# A helical minibinder against a response regulator from Lunatimonas

Our starting design is an 82-residue minibinder that lays its first two helices against the target, a sequence from a DNA-binding response regulator/sensor histidine kinase of Lunatimonas. Nothing here has been made or tested: all structures and binding effects are computed predictions.

The target: MQKILLAEDDKGANLMVSKVLTSKGLQVLSAFNGQEAIELFDSNQIDLVITDIMMPIVDGIELLDYIRSTPAKGHVPIIGFSAGNKEKIFERLKINQFDLFFEKPVDLKNLAAKVFELL

The starting binder: QEFTEEEKEEILSDLKRLFREGKYEKALSLLVDVLKFLDDEEGAAEVEYIQYQAKNGDGFNEEIYDQLKEVAERFLDLYFPQ

Predicted starting complex, target first:
């Protein structure tokens, strides 16, 4: 079973993304901040990461950089979300990039389809 | 497709928190996601129209808030009855 790490600090958004993906046969591990996401990423075999950019403690760009720097696991597909200014977010991105990026609000059926394309 | 009783309680609790905190854009987005999961495309379109009005008008005013409150209460009564 494919294992998705979902990092999203908004409880309702986290639930709904998780519910849609699990209804399609995926396993979802939910993190509510970037530090929890790092802990789950380190202790599990993760096939794809979905992360909000704006999160407490460790944000989505810091999480991206952490994952990309991880030996043997750094190639995992990563999807980023943001309600924030895309231009300013992209100015923070340097050598590491998301495989796909969505501006909120996101259609969750479309998100699920893109997840399966990247898996 | 359906929510468990625990999930319904979590959705309700989160909607109440979002209203209390004045995070109306997030409340609208949560409602749209819920209604689409339940295959209520007409209900989702109704909420999406409120989102459109808020983004293309003066943001959240009393009229938009009243619409959001009415829609939220109606769909909670319909799908999450006590």
């Amino acid at each position: 079973m494919q294992k998705i790490l979902l990092a999203e600090d908004d409880k309702g958004a986290n639930l709904m993304v998780s519910k849609v993906l699990t209804s399609k046969g995926l396993q979802v591990l939910s993190a509510f901040n970037g530090q929890e996401a790092i802990e789950l990423f380190d202790s599990n075999q993760i096939d794809l990461v979905i992360t909000d950019i704006m999160m407490p403690i460790v944000d989505g760009i810091e999480l991206l950089d952490y994952i990309r720097s991880t030996p043997a696991k750094g190639h995992v597909p990563i999807i980023g979300f943001s309600a924030g200014n895309k231009e300013k977010i992209f100015e923070r991105l340097k050598i590491n990039q998301f495989d796909l990026f969505f501006e909120k609000p996101v259609d969750l059926k479309n998100l699920a389809a893109k997840v399966f394309e990247l898996l | 497709q359906e929510f468990t009783e625990e999930e319904k309680e979590e959705i309700l609790s989160d909607l109440k928190r979002l209203f209390r905190e004045g995070k109306y854009e997030k409340a609208l987005s949560l409602l749209v996601d819920v209604l689409k999961f339940l295959d209520d495309e007409e209900g989702a379109a109704e909420v999406e129209y409120i989102q459109y009005q808020a983004k293309n008008g003066d943001g959240f005013n009393e009229e938009i808030y009243d619409q959001l409150k009415e829609v939220a209460e109606r769909f909670l009564d319909l799908y999450f009855p006590q």

Much of the contact is with one target helix. Binder I11 rests on its L15, while binder F3, V34 and F37 gather around its M16. Salt bridges join binder E7 to target K19, K26 to target D10, K36 to target D107, and both D39 and E41 to target K109.

We compare each design with the baseline, the best design up to that point. Substitutions always refer to the binder.

## The face of binder helix 2

We begin with K26->L, which replaces the lysine paired with target D10. This design is expected to be a much weaker binder. It has no reliable pose, so we cannot read its contacts, but leucine cannot form a salt bridge, and this acidic part of the target probably needs a positive partner.

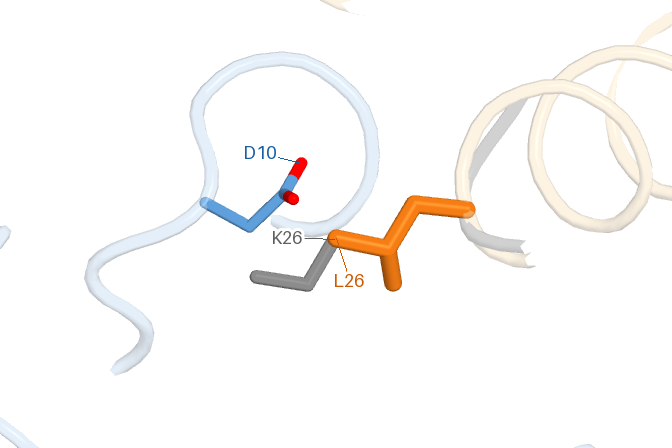
K26->L near target D10, laid onto the baseline pose, with the old side chain in gray, the new one in orange and target residues in blue. Here and below, any dashes link polar atoms that lie close in one sampled model; the text follows the consensus of the predictions, so the two can differ.

Next, D33->E lengthens an aspartate that lies against target M16 and L108. The prediction is that this is very harmful, and the binder's placement becomes uncertain. The charge is unchanged, so the extra methylene may be hard to accommodate in this particular baseline.

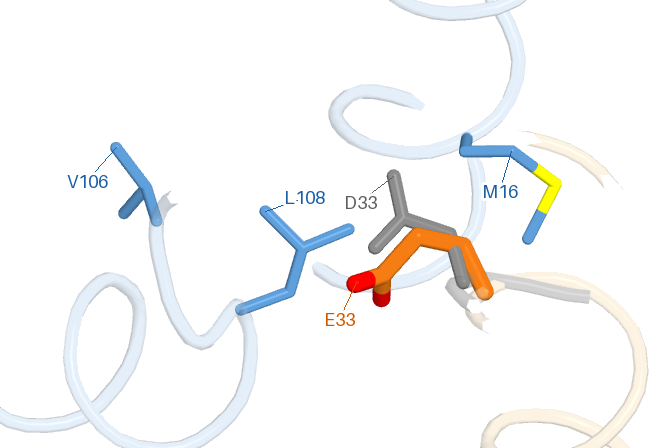
D33->E with target M16, V106 and L108.

D33->E + V34->I also enlarges the neighboring valine, which touches target M16. Again we expect a far weaker binder, with no dependable pose. The isoleucine does not rescue the glutamate, and we cannot tell what it would do alone.

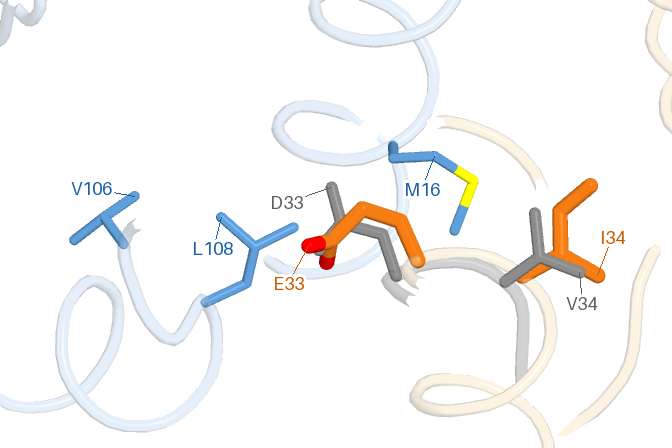
D33->E + V34->I with target M16, V106 and L108.

## Along the target helix, from D10 to V20

E7->R reverses the charge of a helix 1 residue that lies against target K19 and forms a salt bridge with it. The substitution is predicted to be harmful. No clear pose emerges, but the likely cause is that an attraction to the lysine has become a repulsion.

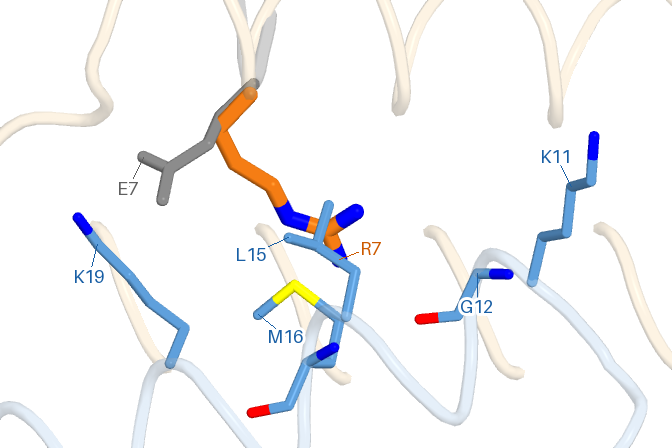
E7->R laid onto the baseline pose, with target K11, G12, L15, M16 and K19.

Farther along helix 1, L18->F changes a leucine with no consistent target contact. The result is expected to bind much more weakly, and its position on the target is unresolved. The contacts don't explain this; perhaps the ring disturbs the binder's own packing.

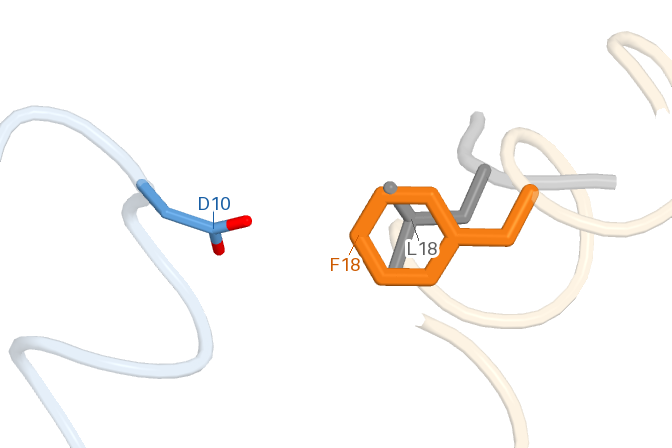
L18->F with target D10.

F37->M trades a ring that covers target M16, K19 and V20 for a flexible chain. A weaker binder is predicted, again without a trustworthy pose. Methionine is still hydrophobic, which suggests that the broad, rigid shape of phenylalanine matters here.

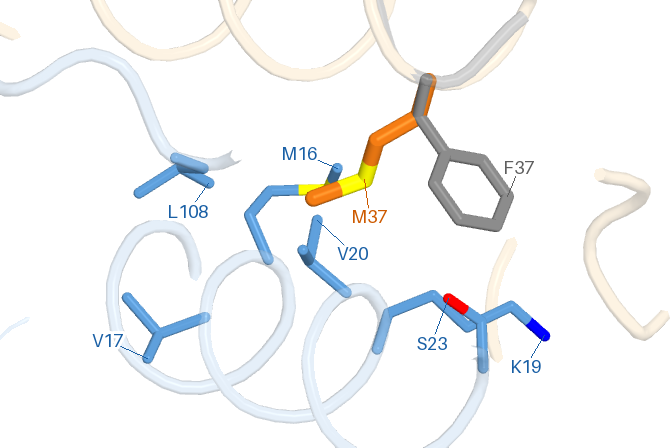
F37->M laid onto the baseline pose, with target M16, V17, K19, V20, S23 and L108.

L18->I returns to the leucine without a regular target partner, keeping its size but moving the branch toward the backbone. This is predicted to be very harmful, and the pose is uncertain. With both a larger residue and an isomer faring poorly, leucine's exact shape may help hold the binder's helices in place.

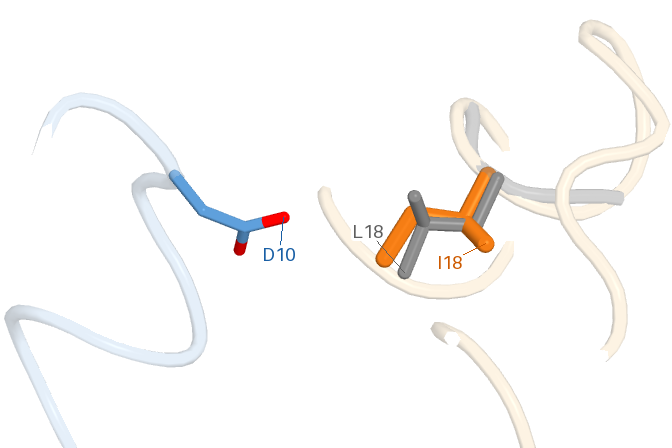
L18->I laid onto the baseline pose, with target D10.

Now take E10->L, at a glutamate that only grazes target L15. This design is expected to be a stronger binder, and it becomes the baseline. The leucine settles against target K11, probably using the hydrocarbon stretch of the lysine as a nonpolar surface. Elsewhere, binder R17 gains a salt bridge to target D10, while binder D39 loses its link to target K109.

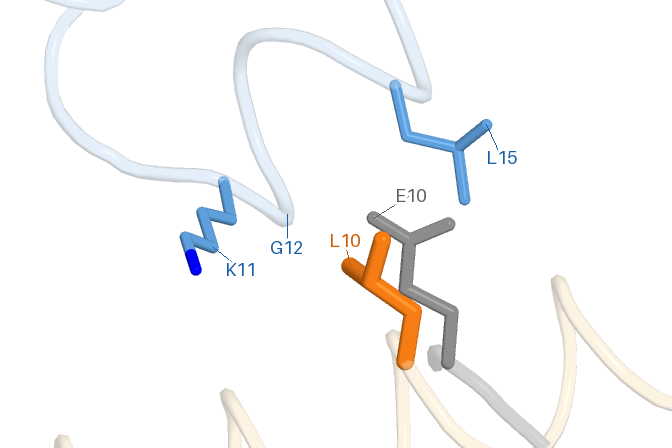
E10->L with target K11, G12 and L15.

With leucine at position 10, we try E7->W. The glutamate here touches target L15 as well as pairing with target K19. The tryptophan is predicted to be very harmful and leaves no convincing pose. Like arginine, it gives up the negative charge and adds bulk, so an acid seems the better match for K19.

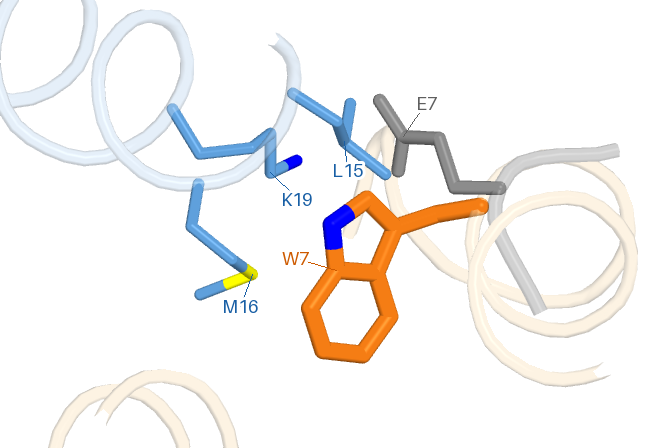
E7->W laid onto the baseline pose, with target L15, M16 and K19.

## The target's acidic patch and the loop around P105

D14->S + D33->E changes both helices. Binder D14 touches target G12 and hydrogen bonds to its backbone, but sits near the like charge of target D10; binder D33 lies on target M16 and L108. Together the substitutions are predicted to be helpful, and we carry both forward.

S14 keeps the hydrogen bond without the negative charge, and E33 keeps only the L108 contact. Binder L18 now reaches target D10, while binder K26 switches from D10 to target E8 and D9. Relief of repulsion may let the binder settle differently. But serine was never tried alone, and the glutamate's earlier poor showing came on another baseline, so we cannot divide the credit.

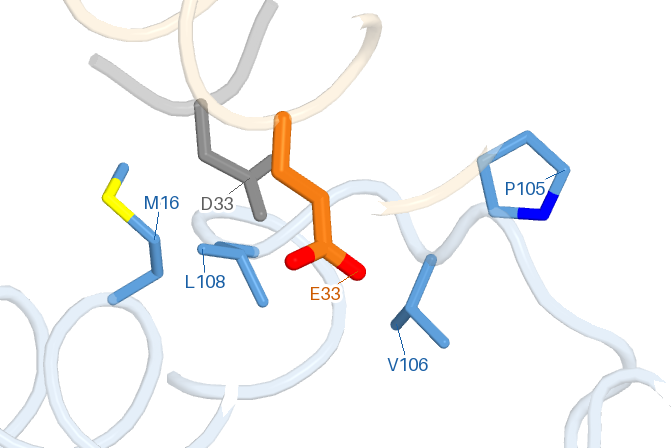
D33->E, from the design that also carries D14->S, with target M16, P105, V106 and L108.

S29->A removes the hydroxyl from a helix 2 residue resting on target K104 and P105. We expect a stronger binder, and this is our new baseline. Alanine keeps both contacts, and binder E33 gains a hydrogen bond to the backbone of target V106. A methyl group plausibly suits the proline ring better than a hydroxyl does, and alanine also favors a helix.

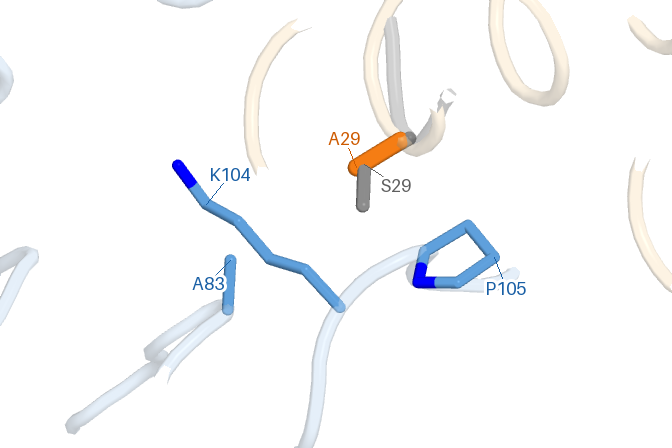
S29->A with target A83, K104 and P105.

K26->R keeps the charge of a lysine that now bridges to target E8, D9 and D52, close to the positive target K104. The design is expected to be a far weaker binder. Arginine makes none of those salt bridges, yet stays near K104. Three other contacts go too: binder L18 with target D10, binder A29 with target K104, and binder V32 with target P105. The broad guanidinium group may fit poorly where lysine's compact tip sits among three acids.

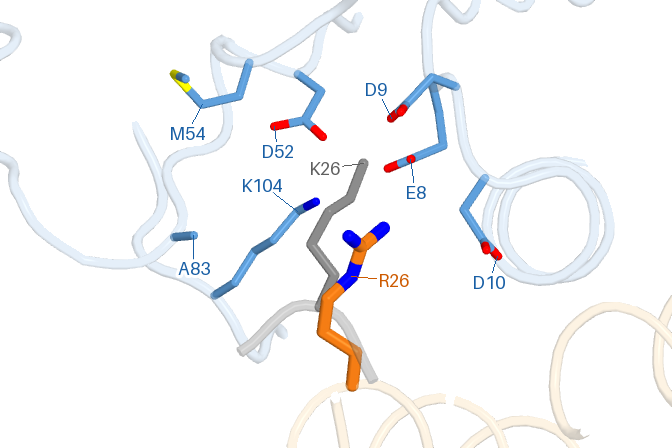
K26->R with target E8, D9, D10, D52, M54, A83 and K104.

In E25->Q + K36->R, the glutamate only brushes target A83, and the lysine by now has no persistent target contact. The pair is predicted to be harmless, with no real gain, so the baseline stands. Q25 rests on A83 and hydrogen bonds to the backbone of target K104, while R36 finds no steady partner. Extra contacts evidently need not mean a better design.

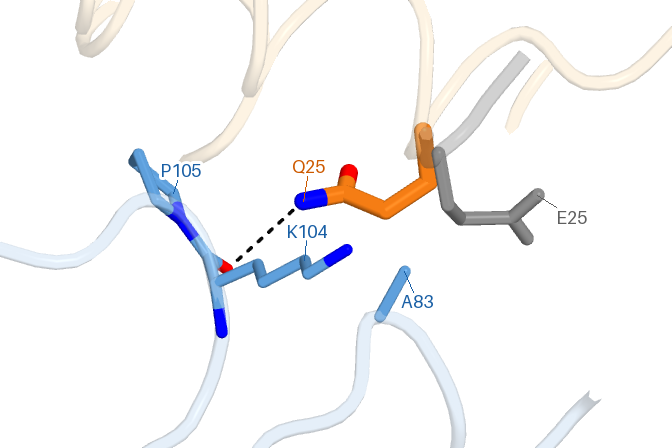
E25->Q, from the design that also carries K36->R, with target A83, K104 and P105.

## Binder loops and the flanks of the site

Near the binder's N-terminus, E2->D shortens a residue that makes a backbone hydrogen bond to target K19. Predicted binding is about the same, and we keep the baseline. Aspartate only skims K19, which suggests that the hydrogen bond contributes little.

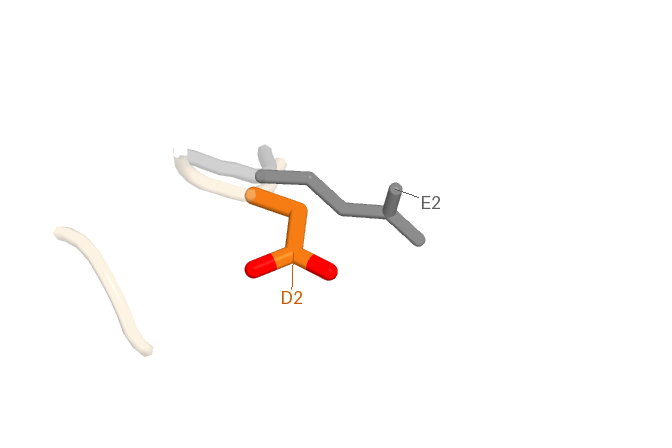
E2->D, with no target residue close enough to draw.

G57->A adds a methyl group in a binder loop with no lasting target contact. This is predicted to be harmless but no help. Alanine finds no regular partner either, and the loop seems to have room for it.

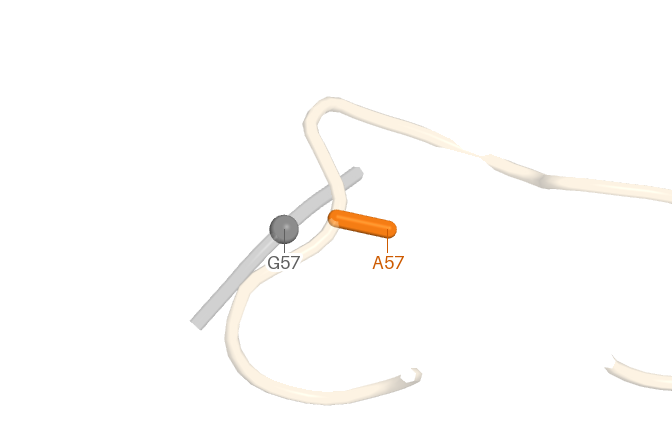
G57->A, with no target residue close enough to draw.

L10->I + K26->R alters the leucine lying on target K11 and L15, along with the lysine held by target E8, D9 and D52. The expected result is a much weaker binder. I10 keeps both contacts, and this time R26 reaches E8 and D9, though not D52. Binder S14 gains a hydrogen bond to target D10, but binder A29 leaves target K104 and P105, and binder E2 loses its bond to target K19.

Both arginine designs miss D52 and loosen A29, which points to a poor fit at position 26. The isoleucine's own effect remains unknown.

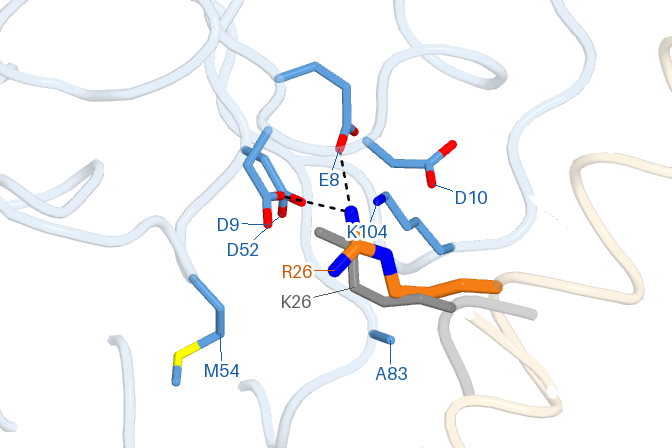
K26->R, from the design that also carries L10->I, with target E8, D9, D10, D52, M54, A83 and K104.

F3->H puts a smaller, more polar ring in place of one that covers target M16 and K19. It is predicted to be very harmful. Histidine holds on to K19 but loses M16, probably giving up useful hydrophobic contact. The effects spread: binder L30 meets target A13, and binder K26 moves away from target E8 and K104 and hydrogen bonds to the backbone of target M54.

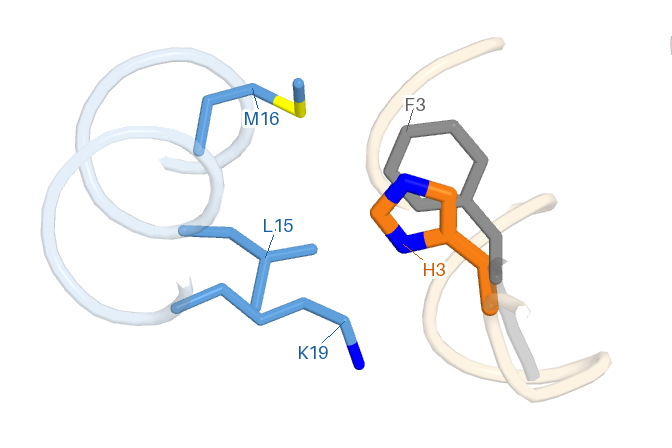
F3->H with target L15, M16 and K19.

Now consider E25->Q alone, at the glutamate just within reach of target A83. The design is expected to be neither a stronger nor a weaker binder. Glutamine again contacts A83 and the backbone of target K104. That hydrogen bond may simply replace one it could make with water.

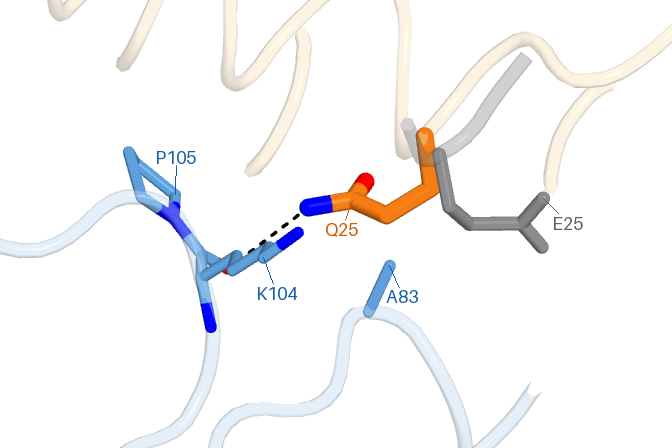
E25->Q with target A83, K104 and P105.

K36->R alone changes the lysine that lacks a steady target partner. The substitution is predicted to be harmless, and the baseline stays. Arginine also remains unengaged, so either positive side chain seems acceptable here.

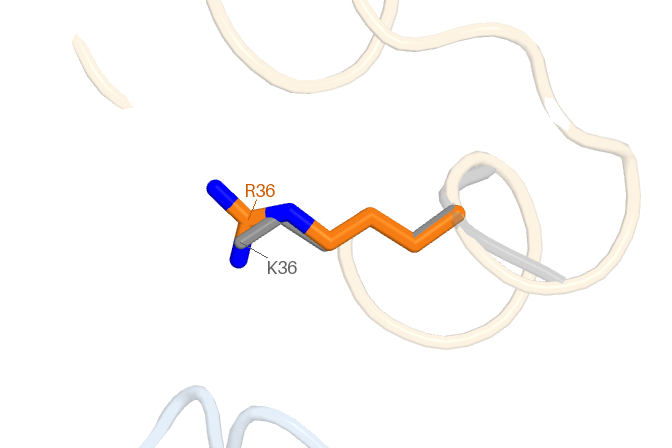
K36->R, with no target residue close enough to draw.

## The whole interface

The best design carries E10->L + D14->S + S29->A + D33->E. It has a confidently modelled interface and is expected to be a much stronger binder than the starting design.

Its sequence: QEFTEEEKELILSSLKRLFREGKYEKALALLVEVLKFLDDEEGAAEVEYIQYQAKNGDGFNEEIYDQLKEVAERFLDLYFPQ

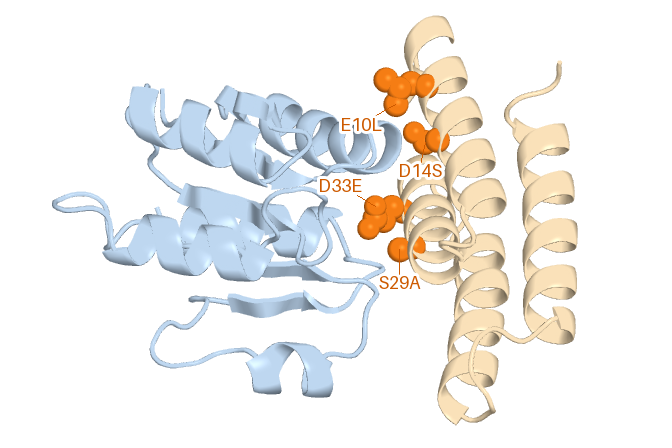
The final complex, with the target in pale blue, the binder in pale orange and the side chains that differ from the start as orange spheres.

So what does this target want? Along its helix, the predictions favor hydrophobic cover: phenylalanines at binder positions 3 and 37 over target M16 and K19, and leucine at 10 against target K11 and L15. They also favor glutamate at binder position 7 to pair with target K19.

At the target's acidic patch, they favor lysine at binder position 26, reaching E8, D9 and D52, with leucine kept at 18. Against target K104 and P105, they prefer alanine to serine at binder position 29. Serine at 14, by target G12, and glutamate at 33, by target V106 and L108, are favored as a pair. The conservative substitutions at binder positions 2, 25, 36 and 57 make little predicted difference.

The predictions argue against leucine or arginine at binder position 26, arginine or tryptophan at 7, histidine at 3, methionine at 37, phenylalanine or isoleucine at 18, and glutamate at 33 in the otherwise unchanged starting design. At this interface, keeping a side chain's charge or hydrophobicity is often not enough, and the predictions favor keeping its shape as well.